The target was a TIR domain-containing protein from Mesangiospermae.

Target sequence: MHRSLSMNIRSRFLSHQMISEVNQVVRNGVILDPCDVFINHRSLDTKTTVAAPLYDHLRRHGFHPFLDNKTMKPGDKLFDKINRAILECKIGLAVMSPRYCDSYFCLHELALLMECKKKVIPIFVDIKPSQLRVINNKKWTLEDQRRFKLAIEEAKYTVGLTFNSLQGNFSGIVTSASDIIIESLIEFEDEEAQMHQYSYLPIS

Starting minibinder sequence: EDALEELRRRFDDYSRAIRAIARIDDDDEARRRERELREAFEAIEERAERGGLTGDEEFRELIFMLQMALLDSVRRHRERMRRR

A model of the two together, with the target as the first chain:
Amino acid sequence: MHRSLSMNIRSRFLSHQMISEVNQVVRNGVILDPCDVFINHRSLDTKTTVAAPLYDHLRRHGFHPFLDNKTMKPGDKLFDKINRAILECKIGLAVMSPRYCDSYFCLHELALLMECKKKVIPIFVDIKPSQLRVINNKKWTLEDQRRFKLAIEEAKYTVGLTFNSLQGNFSGIVTSASDIIIESLIEFEDEEAQMHQYSYLPIS
Amino acid sequence: EDALEELRRRFDDYSRAIRAIARIDDDDEARRRERELREAFEAIEERAERGGLTGDEEFRELIFMLQMALLDSVRRHRERMRRR
Repeated sequence: MHRSLSMNIRSRFLSHQMISEVNQVVRNGVILDPCDVFINHRSLDTKTTVAAPLYDHLRRHGFHPFLDNKTMKPGDKLFDKINRAILECKIGLAVMSPRYCDSYFCLHELALLMECKKKVIPIFVDIKPSQLRVINNKKWTLEDQRRFKLAIEEAKYTVGLTFNSLQGNFSGIVTSASDIIIESLIEFEDEEAQMHQYSYLPIS
Repeated sequence: EDALEELRRRFDDYSRAIRAIARIDDDDEARRRERELREAFEAIEERAERGGLTGDEEFRELIFMLQMALLDSVRRHRERMRRR
């Protein structure tokens, strides 16, 4: 209760302003491919992780994941492509690993996903939720530090998947994560269609 | 001097220039300073591409942090000017 109320009020106010500013800046005219799932991960930790296999699995099944090292092409502007993909994605997948909270990219992407009110599915790889901690960084603005701490607190209390990279079954986690992602995308499409129907219904 | 060395050396200077935008009273001056910083960051990215640094994690993080800080400073400037 306490965390939910405080985070919602401050997060919604800040995210509305941040989303508006991001939209104004990332108007460079590049039409991105559809993005169903934004895959947020720390590449240094994920050399043997689920991110790339999951990306490939989702692509083979006709979905459009975004994964920075798979989706980015030479010449792409990092700032524009990442922020636009988050604004346009349907859901987010956060692969949270031991050095995740050291990455500005991971924390920014997680914060923006939550500020855009995207459903975020965490996968805790070789880390417990209680071990996720944002340490102050002098290079980060005070606003970003607050955004990152709120986002991590939200994620720590979100039901997700766990995976032990040394003893785990990669095929199993890819299947489990894919099933959850697909169900979440179906829910997203159902909710969107329901709202679209209300927009066309006569009101008298 | 490569693009990463420039970012390391000038990060604090860029950060200060960004923060100053939020305090500018003249809207045209604030927009000019914002444009100058955006153009500087774009030139650094172009140099980094030519130097093979765009895959370097530290480079990517530093330039992205500055770009997001600029966004935040411009937001604060517009919020302050709206209250006038």

Every structure and every effect on binding described here was computed rather than measured in an experiment.

In round 1, Glu42Tyr/Phe64Leu yielded a far looser predicted binder than the starting design, which remained the parent. Phe64, on binder helix 3, had nestled among the target's Leu78, Phe79, Tyr104, Phe105 and His108, whereas Glu42, on helix 2, only grazed target Lys77. The variant could not be placed reliably. Leucine probably underfilled that aromatic pocket, although neither mutation was tested alone.

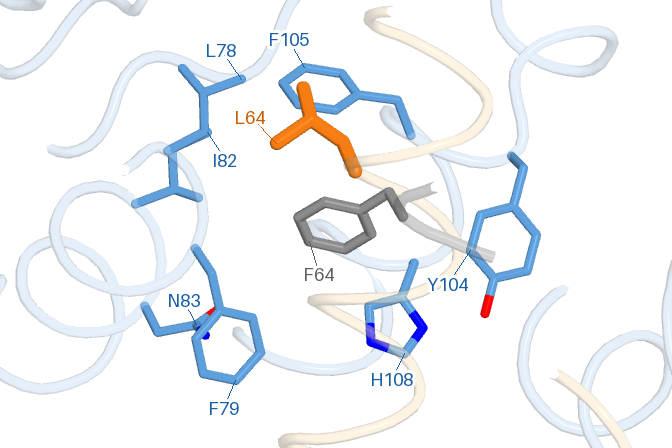
Phe64Leu among target Leu78, Phe79, Tyr104, Phe105 and His108, with the old side chain gray, the new one orange and target residues blue. Here and below, any dashes link polar atoms that lie close in one sampled model; only those that persist from model to model count as bonds in the text.

Round 2 modified the binder through Met65Trp/Arg78Trp, both on helix 3, and predicted affinity fell steeply. The binder's Met65 had rested against target Tyr104 and Lys139, while its Arg78 had no lasting partner. No convincing complex emerged. A rigid indole may not fit where flexible methionine did, but either mutation could have contributed.

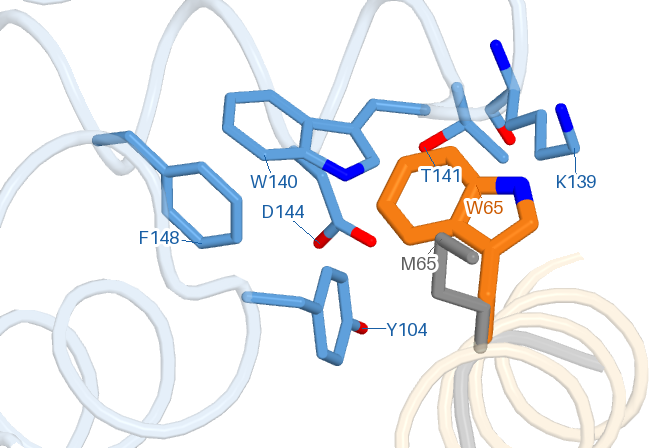
Met65Trp, overlaid on the parent's pose, near target Tyr104, Lys139 and Trp140.

Relative to the parent, Glu61His/Met68Val greatly weakened the modelled association in round 3. On binder helix 3, Glu61 had hydrogen-bonded to the backbone of target Tyr104, and Met68 had lain against target Phe79 and His108. The variant's position was uncertain, plausibly because it gave up a carboxylate and a long hydrophobic side chain together.

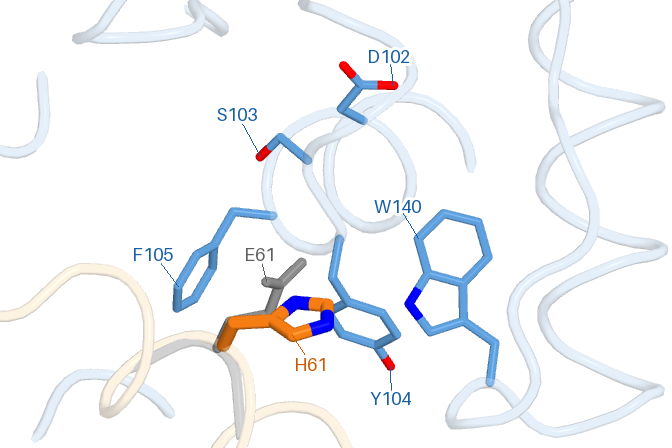
Glu61His, overlaid on the parent's pose, beside target Ser103, Tyr104 and Phe105.

For predicted binding, Phe11Glu/Asp72Tyr in round 4 was severely detrimental. Phe11, on binder helix 1, had leaned on target Lys139, and Asp72, on helix 3, had just brushed target Glu143. Without a dependable model of the complex, the loss of one ring could not be separated from the added bulk of another.

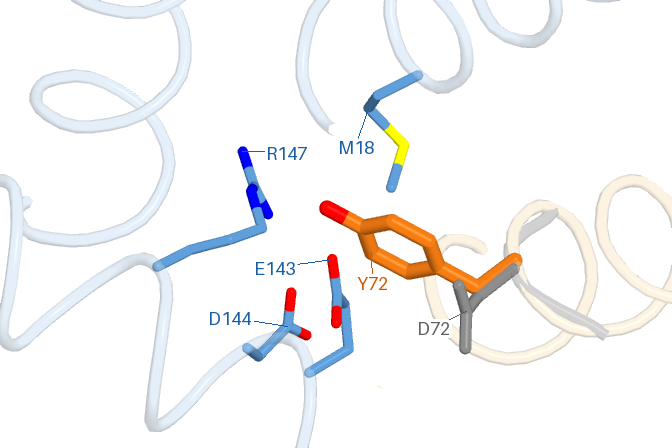
Asp72Tyr, overlaid on the parent's pose, near target Glu143, Asp144 and Arg147.

Glu57Asp, in round 5, gave a much looser predicted binder. Glu57, on binder helix 3, had formed a salt bridge with target Arg42, and the variant found no well-defined placement. Aspartate keeps the charge but is one methylene shorter, suggesting that reach mattered in this parent.

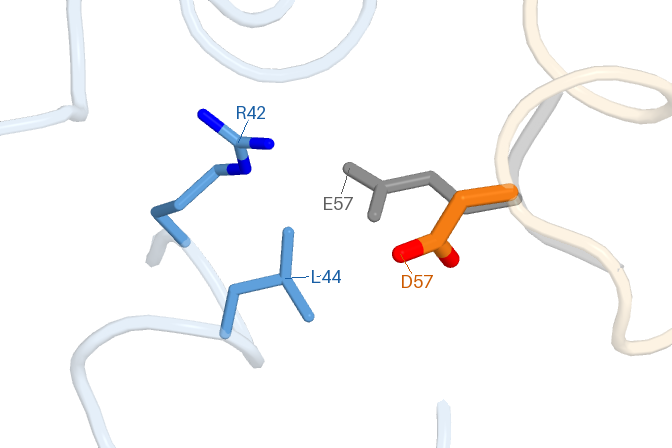
Glu57Asp, overlaid on the parent's pose, beside target Arg42 and Leu44.

Round 6 introduced Asp72Arg, and computed affinity held about steady. The arginine formed salt bridges with target Glu143 and Asp144, and binder Arg76 also paired with Glu143. However, the new charge sat near the target's positive Arg147, and binder Glu61 lost its backbone hydrogen bond to target Tyr104. Gains and losses may have cancelled, and the parent was retained.

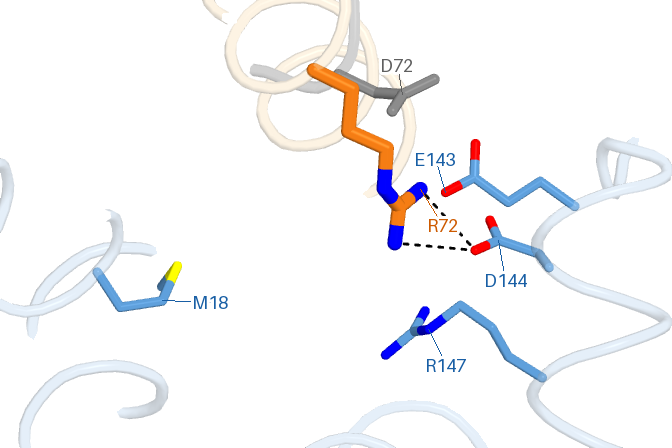
Asp72Arg facing target Glu143, Asp144 and Arg147.

In round 7, Met68Val alone weakened the predicted association. No trustworthy pose resulted, but short, branched valine would probably struggle to reach target Phe79 and His108, and it suits a helix less well. The drop was smaller than in round 3, implying that Glu61His had added harm there.

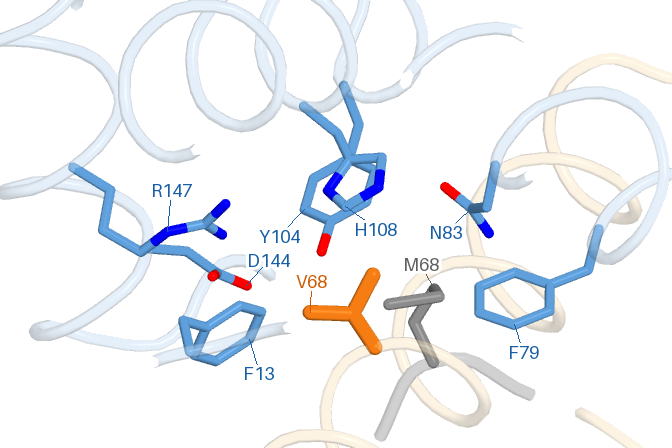
Met68Val near target Phe79 and His108.

Arg78Asn, in round 8, was detrimental to modelled binding. Binder Arg78 had made no persistent contact with the target, and the variant's placement was unresolved, so the contacts offered no explanation. Asparagine's low helix propensity is one possibility.

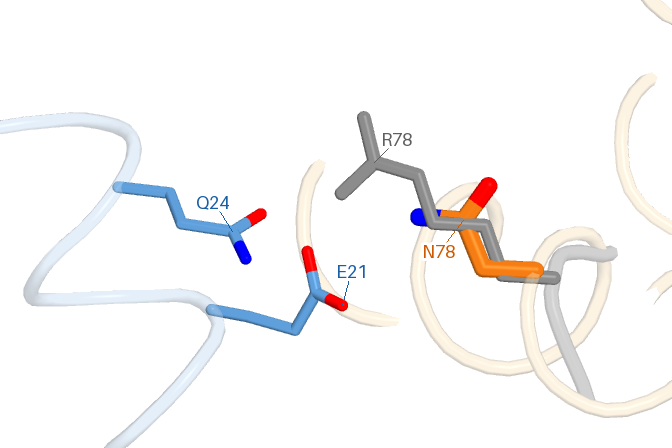
Arg78Asn, overlaid on the parent's pose, with target Glu21 and Gln24.

Gln67Gly produced a looser predicted binder in round 9. Gln67, on binder helix 3, had lain against target Phe79, and the variant lacked a reliable pose. Glycine removes that side chain and tends to loosen helices, either of which could account for the loss.

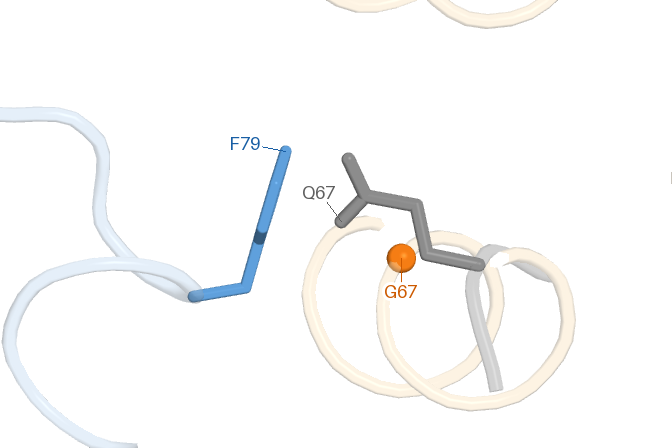
Gln67Gly beside target Phe79.

With Glu61Asp in round 10, predicted affinity rose. Where glutamate had hydrogen-bonded to the backbone of target Tyr104, aspartate engaged the backbones of both Tyr104 and Phe105. Binder Glu57 also settled against target Arg42, while binder Leu62 left target Lys139. The shorter carboxylate seemed better matched to this stretch of backbone, and the variant became the parent.

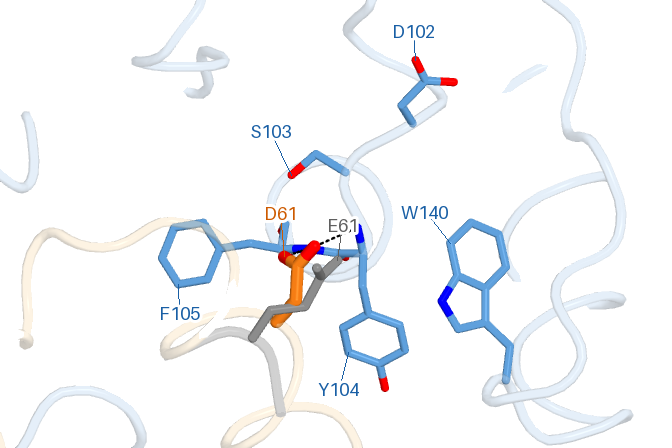
Glu61Asp beside target Ser103, Tyr104 and Phe105.

Against that new parent, Glu57Leu sharply weakened the computed association in round 11. Binder Glu57 had touched target Arg42 and Leu44 while salt-bridging the arginine. The variant could not be positioned with confidence, suggesting that hydrophobic contact was no substitute for the charge pair.

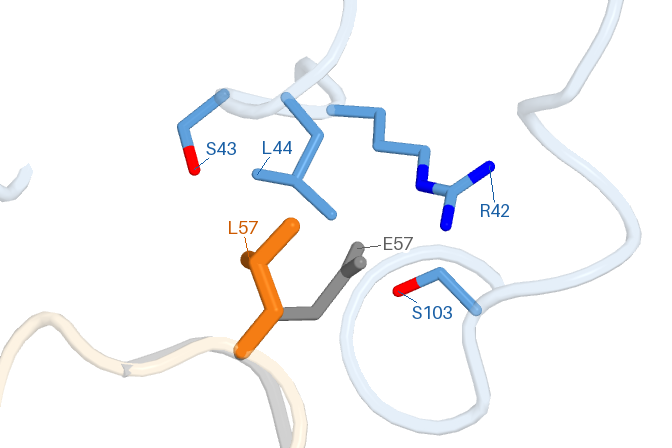
Glu57Leu, overlaid on the parent's pose, near target Arg42, Ser43 and Leu44.

Glu57Gln, in round 12, was also highly detrimental to predicted binding. Again the bound arrangement was uncertain. Glutamine preserves glutamate's length and can hydrogen-bond, so this result pointed more directly to a need for negative charge opposite target Arg42.

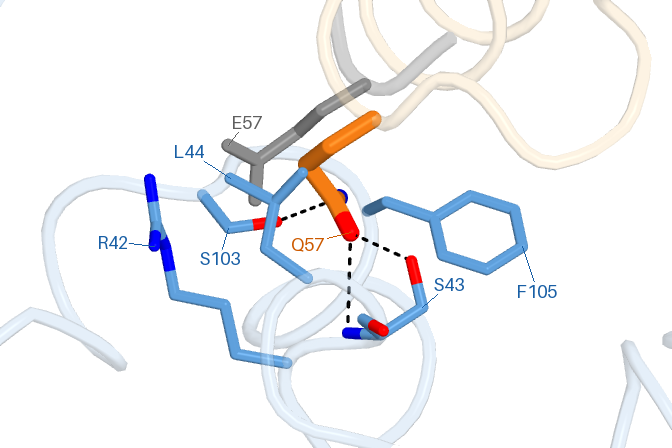
Glu57Gln near target Arg42, Ser43 and Leu44.

In round 13, Asp72Arg, now applied to the Asp61 parent, yielded a tighter predicted binder. Replacing a marginal contact, the arginine again bridged to target Glu143 and Asp144, and this time also lay against Glu143. Target Arg147 was still close, and binder Phe11 and Met65 lost contact with target Lys139 and Trp140, respectively. Unlike in round 6, binder position 61 lost no backbone hydrogen bond, which may have let the charge reversal pay off. Arg72 was carried forward.

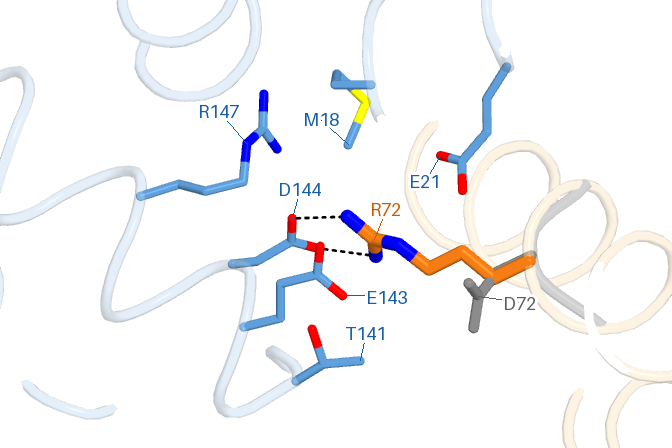
Asp72Arg, with the old binder overlaid on the new pose, facing target Glu143, Asp144 and Arg147.

Round 14 brought Glu42Asp, and modelled affinity rose. Both the old and the new binder side chain rested against target Lys77, so the contacts did not explain the gain, although an acid is a natural neighbour for lysine. Asp42 joined the parent.

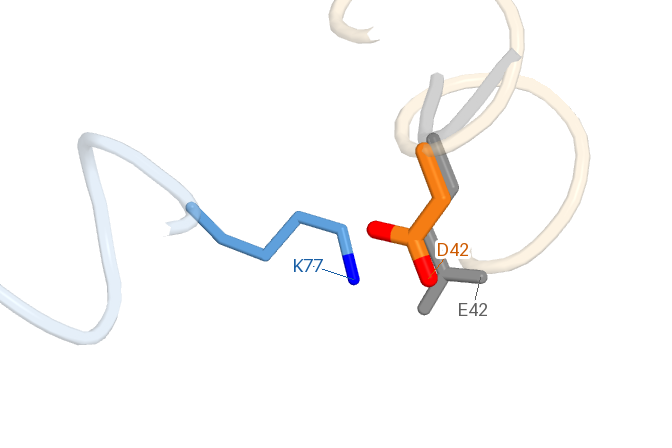
Glu42Asp beside target Lys77.

In round 15, Glu57Asp/Ile63Tyr strengthened the predicted association, and both mutations were kept. Binder Asp57 retained the salt bridge to target Arg42 and exchanged packing against target Leu44 for a hydrogen bond to its backbone. On binder helix 3, Ile63 had skimmed target Leu78, whereas Tyr63 had no consistent partner. Binder Asp61 gained packing and a hydrogen bond with target Ser103, and binder Met65 regained target Trp140. Meanwhile the binder's Asp42, Phe59 and Leu71 stopped packing against the target's Lys77, Leu78 and Glu21, respectively.

Glu57Asp had fared very badly in round 5, so context evidently mattered. Perhaps the shorter acid suited a helix already seated by Asp61, but Tyr63 or the other inherited mutations could also have been responsible.

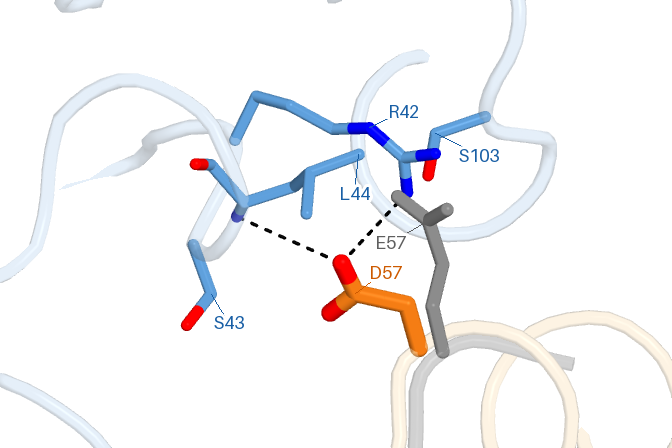
Glu57Asp among target Arg42, Ser43, Leu44 and Ser103.

For computed binding, Phe11Asp/Asp61Val in round 16 was strongly detrimental. Binder Phe11 had contacted target Lys139 in this parent, and binder Asp61 had hydrogen-bonded to target Ser103, Tyr104 and Phe105. No credible pose remained. Valine's side chain cannot make those bonds, a likely cause, although replacing Phe11 with an acid may have contributed.

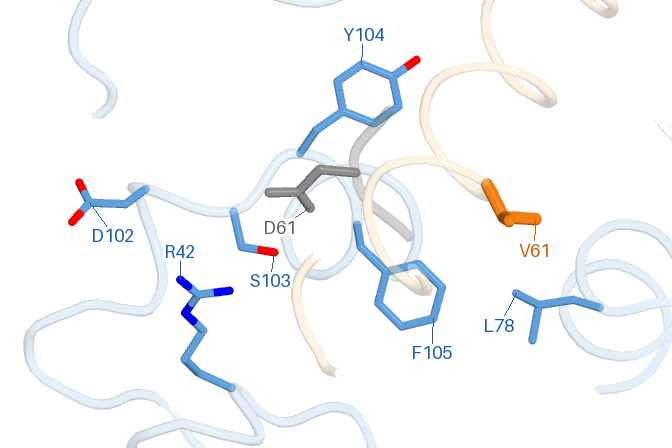
Asp61Val, overlaid on the parent's pose, near target Ser103, Tyr104 and Phe105.

Gln67Met, in round 17, gave a binder predicted to be roughly equivalent to the parent, and was not kept. Methionine lay against target Phe79 as glutamine had, while the salt bridge to target Lys77 passed from binder Asp42 to Glu46. Either side chain apparently offered the ring enough surface.

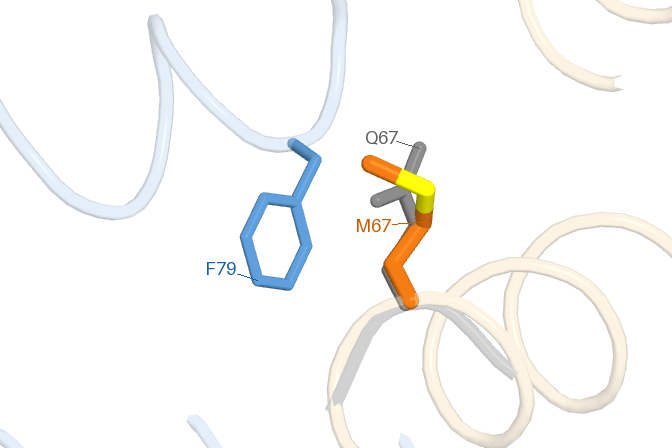
Gln67Met beside target Phe79.

With Phe11Tyr/Gln67Arg in round 18, predicted affinity stayed about level, and the parent stood. Binder Arg67 kept the contact with target Phe79 and added a salt bridge to target Asp80. However, binder Tyr11 did not maintain the contact with target Lys139, and binder Asp57 lost its packing against target Arg42. These changes may have offset one another.

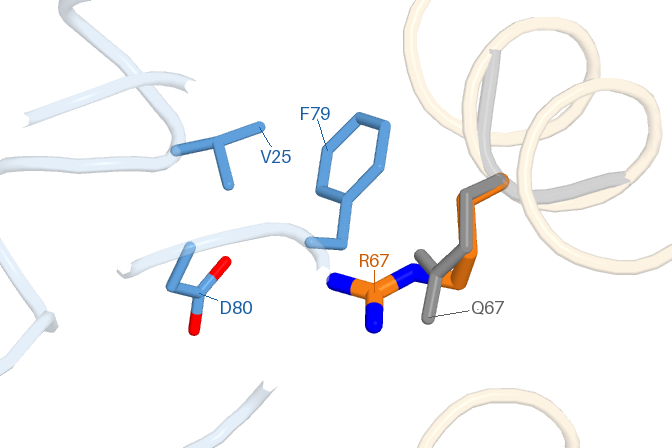
Gln67Arg, with the old binder overlaid on the new pose, near target Phe79 and Asp80.

The best design overall was therefore that of round 15, carrying Glu42Asp/Glu57Asp/Glu61Asp/Ile63Tyr/Asp72Arg. It was predicted to bind far better than the starting design, through a confidently modelled interface.

Final sequence: EDALEELRRRFDDYSRAIRAIARIDDDDEARRRERELREAFDAIEERAERGGLTGDDEFRDLYFMLQMALLRSVRRHRERMRRR

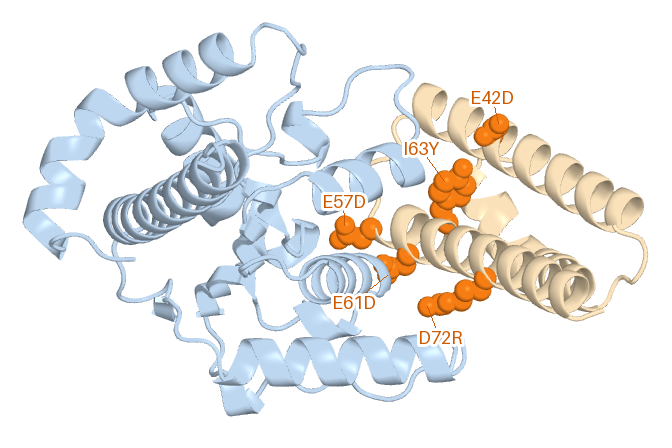
The whole final complex, with the target pale blue, the binder pale orange and the side chains that differ from the start as orange spheres.

The predictions favored a binder whose helix 3 presented a hydrophobic centre flanked by charges. At that centre, they favored aromatic Phe64 and long, flexible Met65 and Met68 against the target surface around Phe79, Tyr104 and His108, although only Met68 was changed in isolation. Binder position 67 accepted glutamine, methionine or, alongside Tyr11, arginine, each long enough to lie against target Phe79.

On one flank, the models preferred aspartate at binder position 61, bonding to target residues 103 to 105, and an acid at 57 facing target Arg42, its better length depending on context. On the other, they preferred binder Arg72 opposite target Glu143 and Asp144, once Asp61 was present. Helix 2 did best with Asp42 beside target Lys77. The binder's Arg60 and Arg76 paired with target Asp68 and Glu143, and its Glu45 and Glu49 bonded to the backbones of target Leu78 and Gly75, but these were never varied.

The predictions disfavored removing the binder's charge at 57, as well as glycine at 67, valine at 68 and asparagine at 78. On the weaker evidence of paired mutations, they also argued against losing the acid at 61, shrinking Phe64, enlarging Met65 or placing an acid at 11.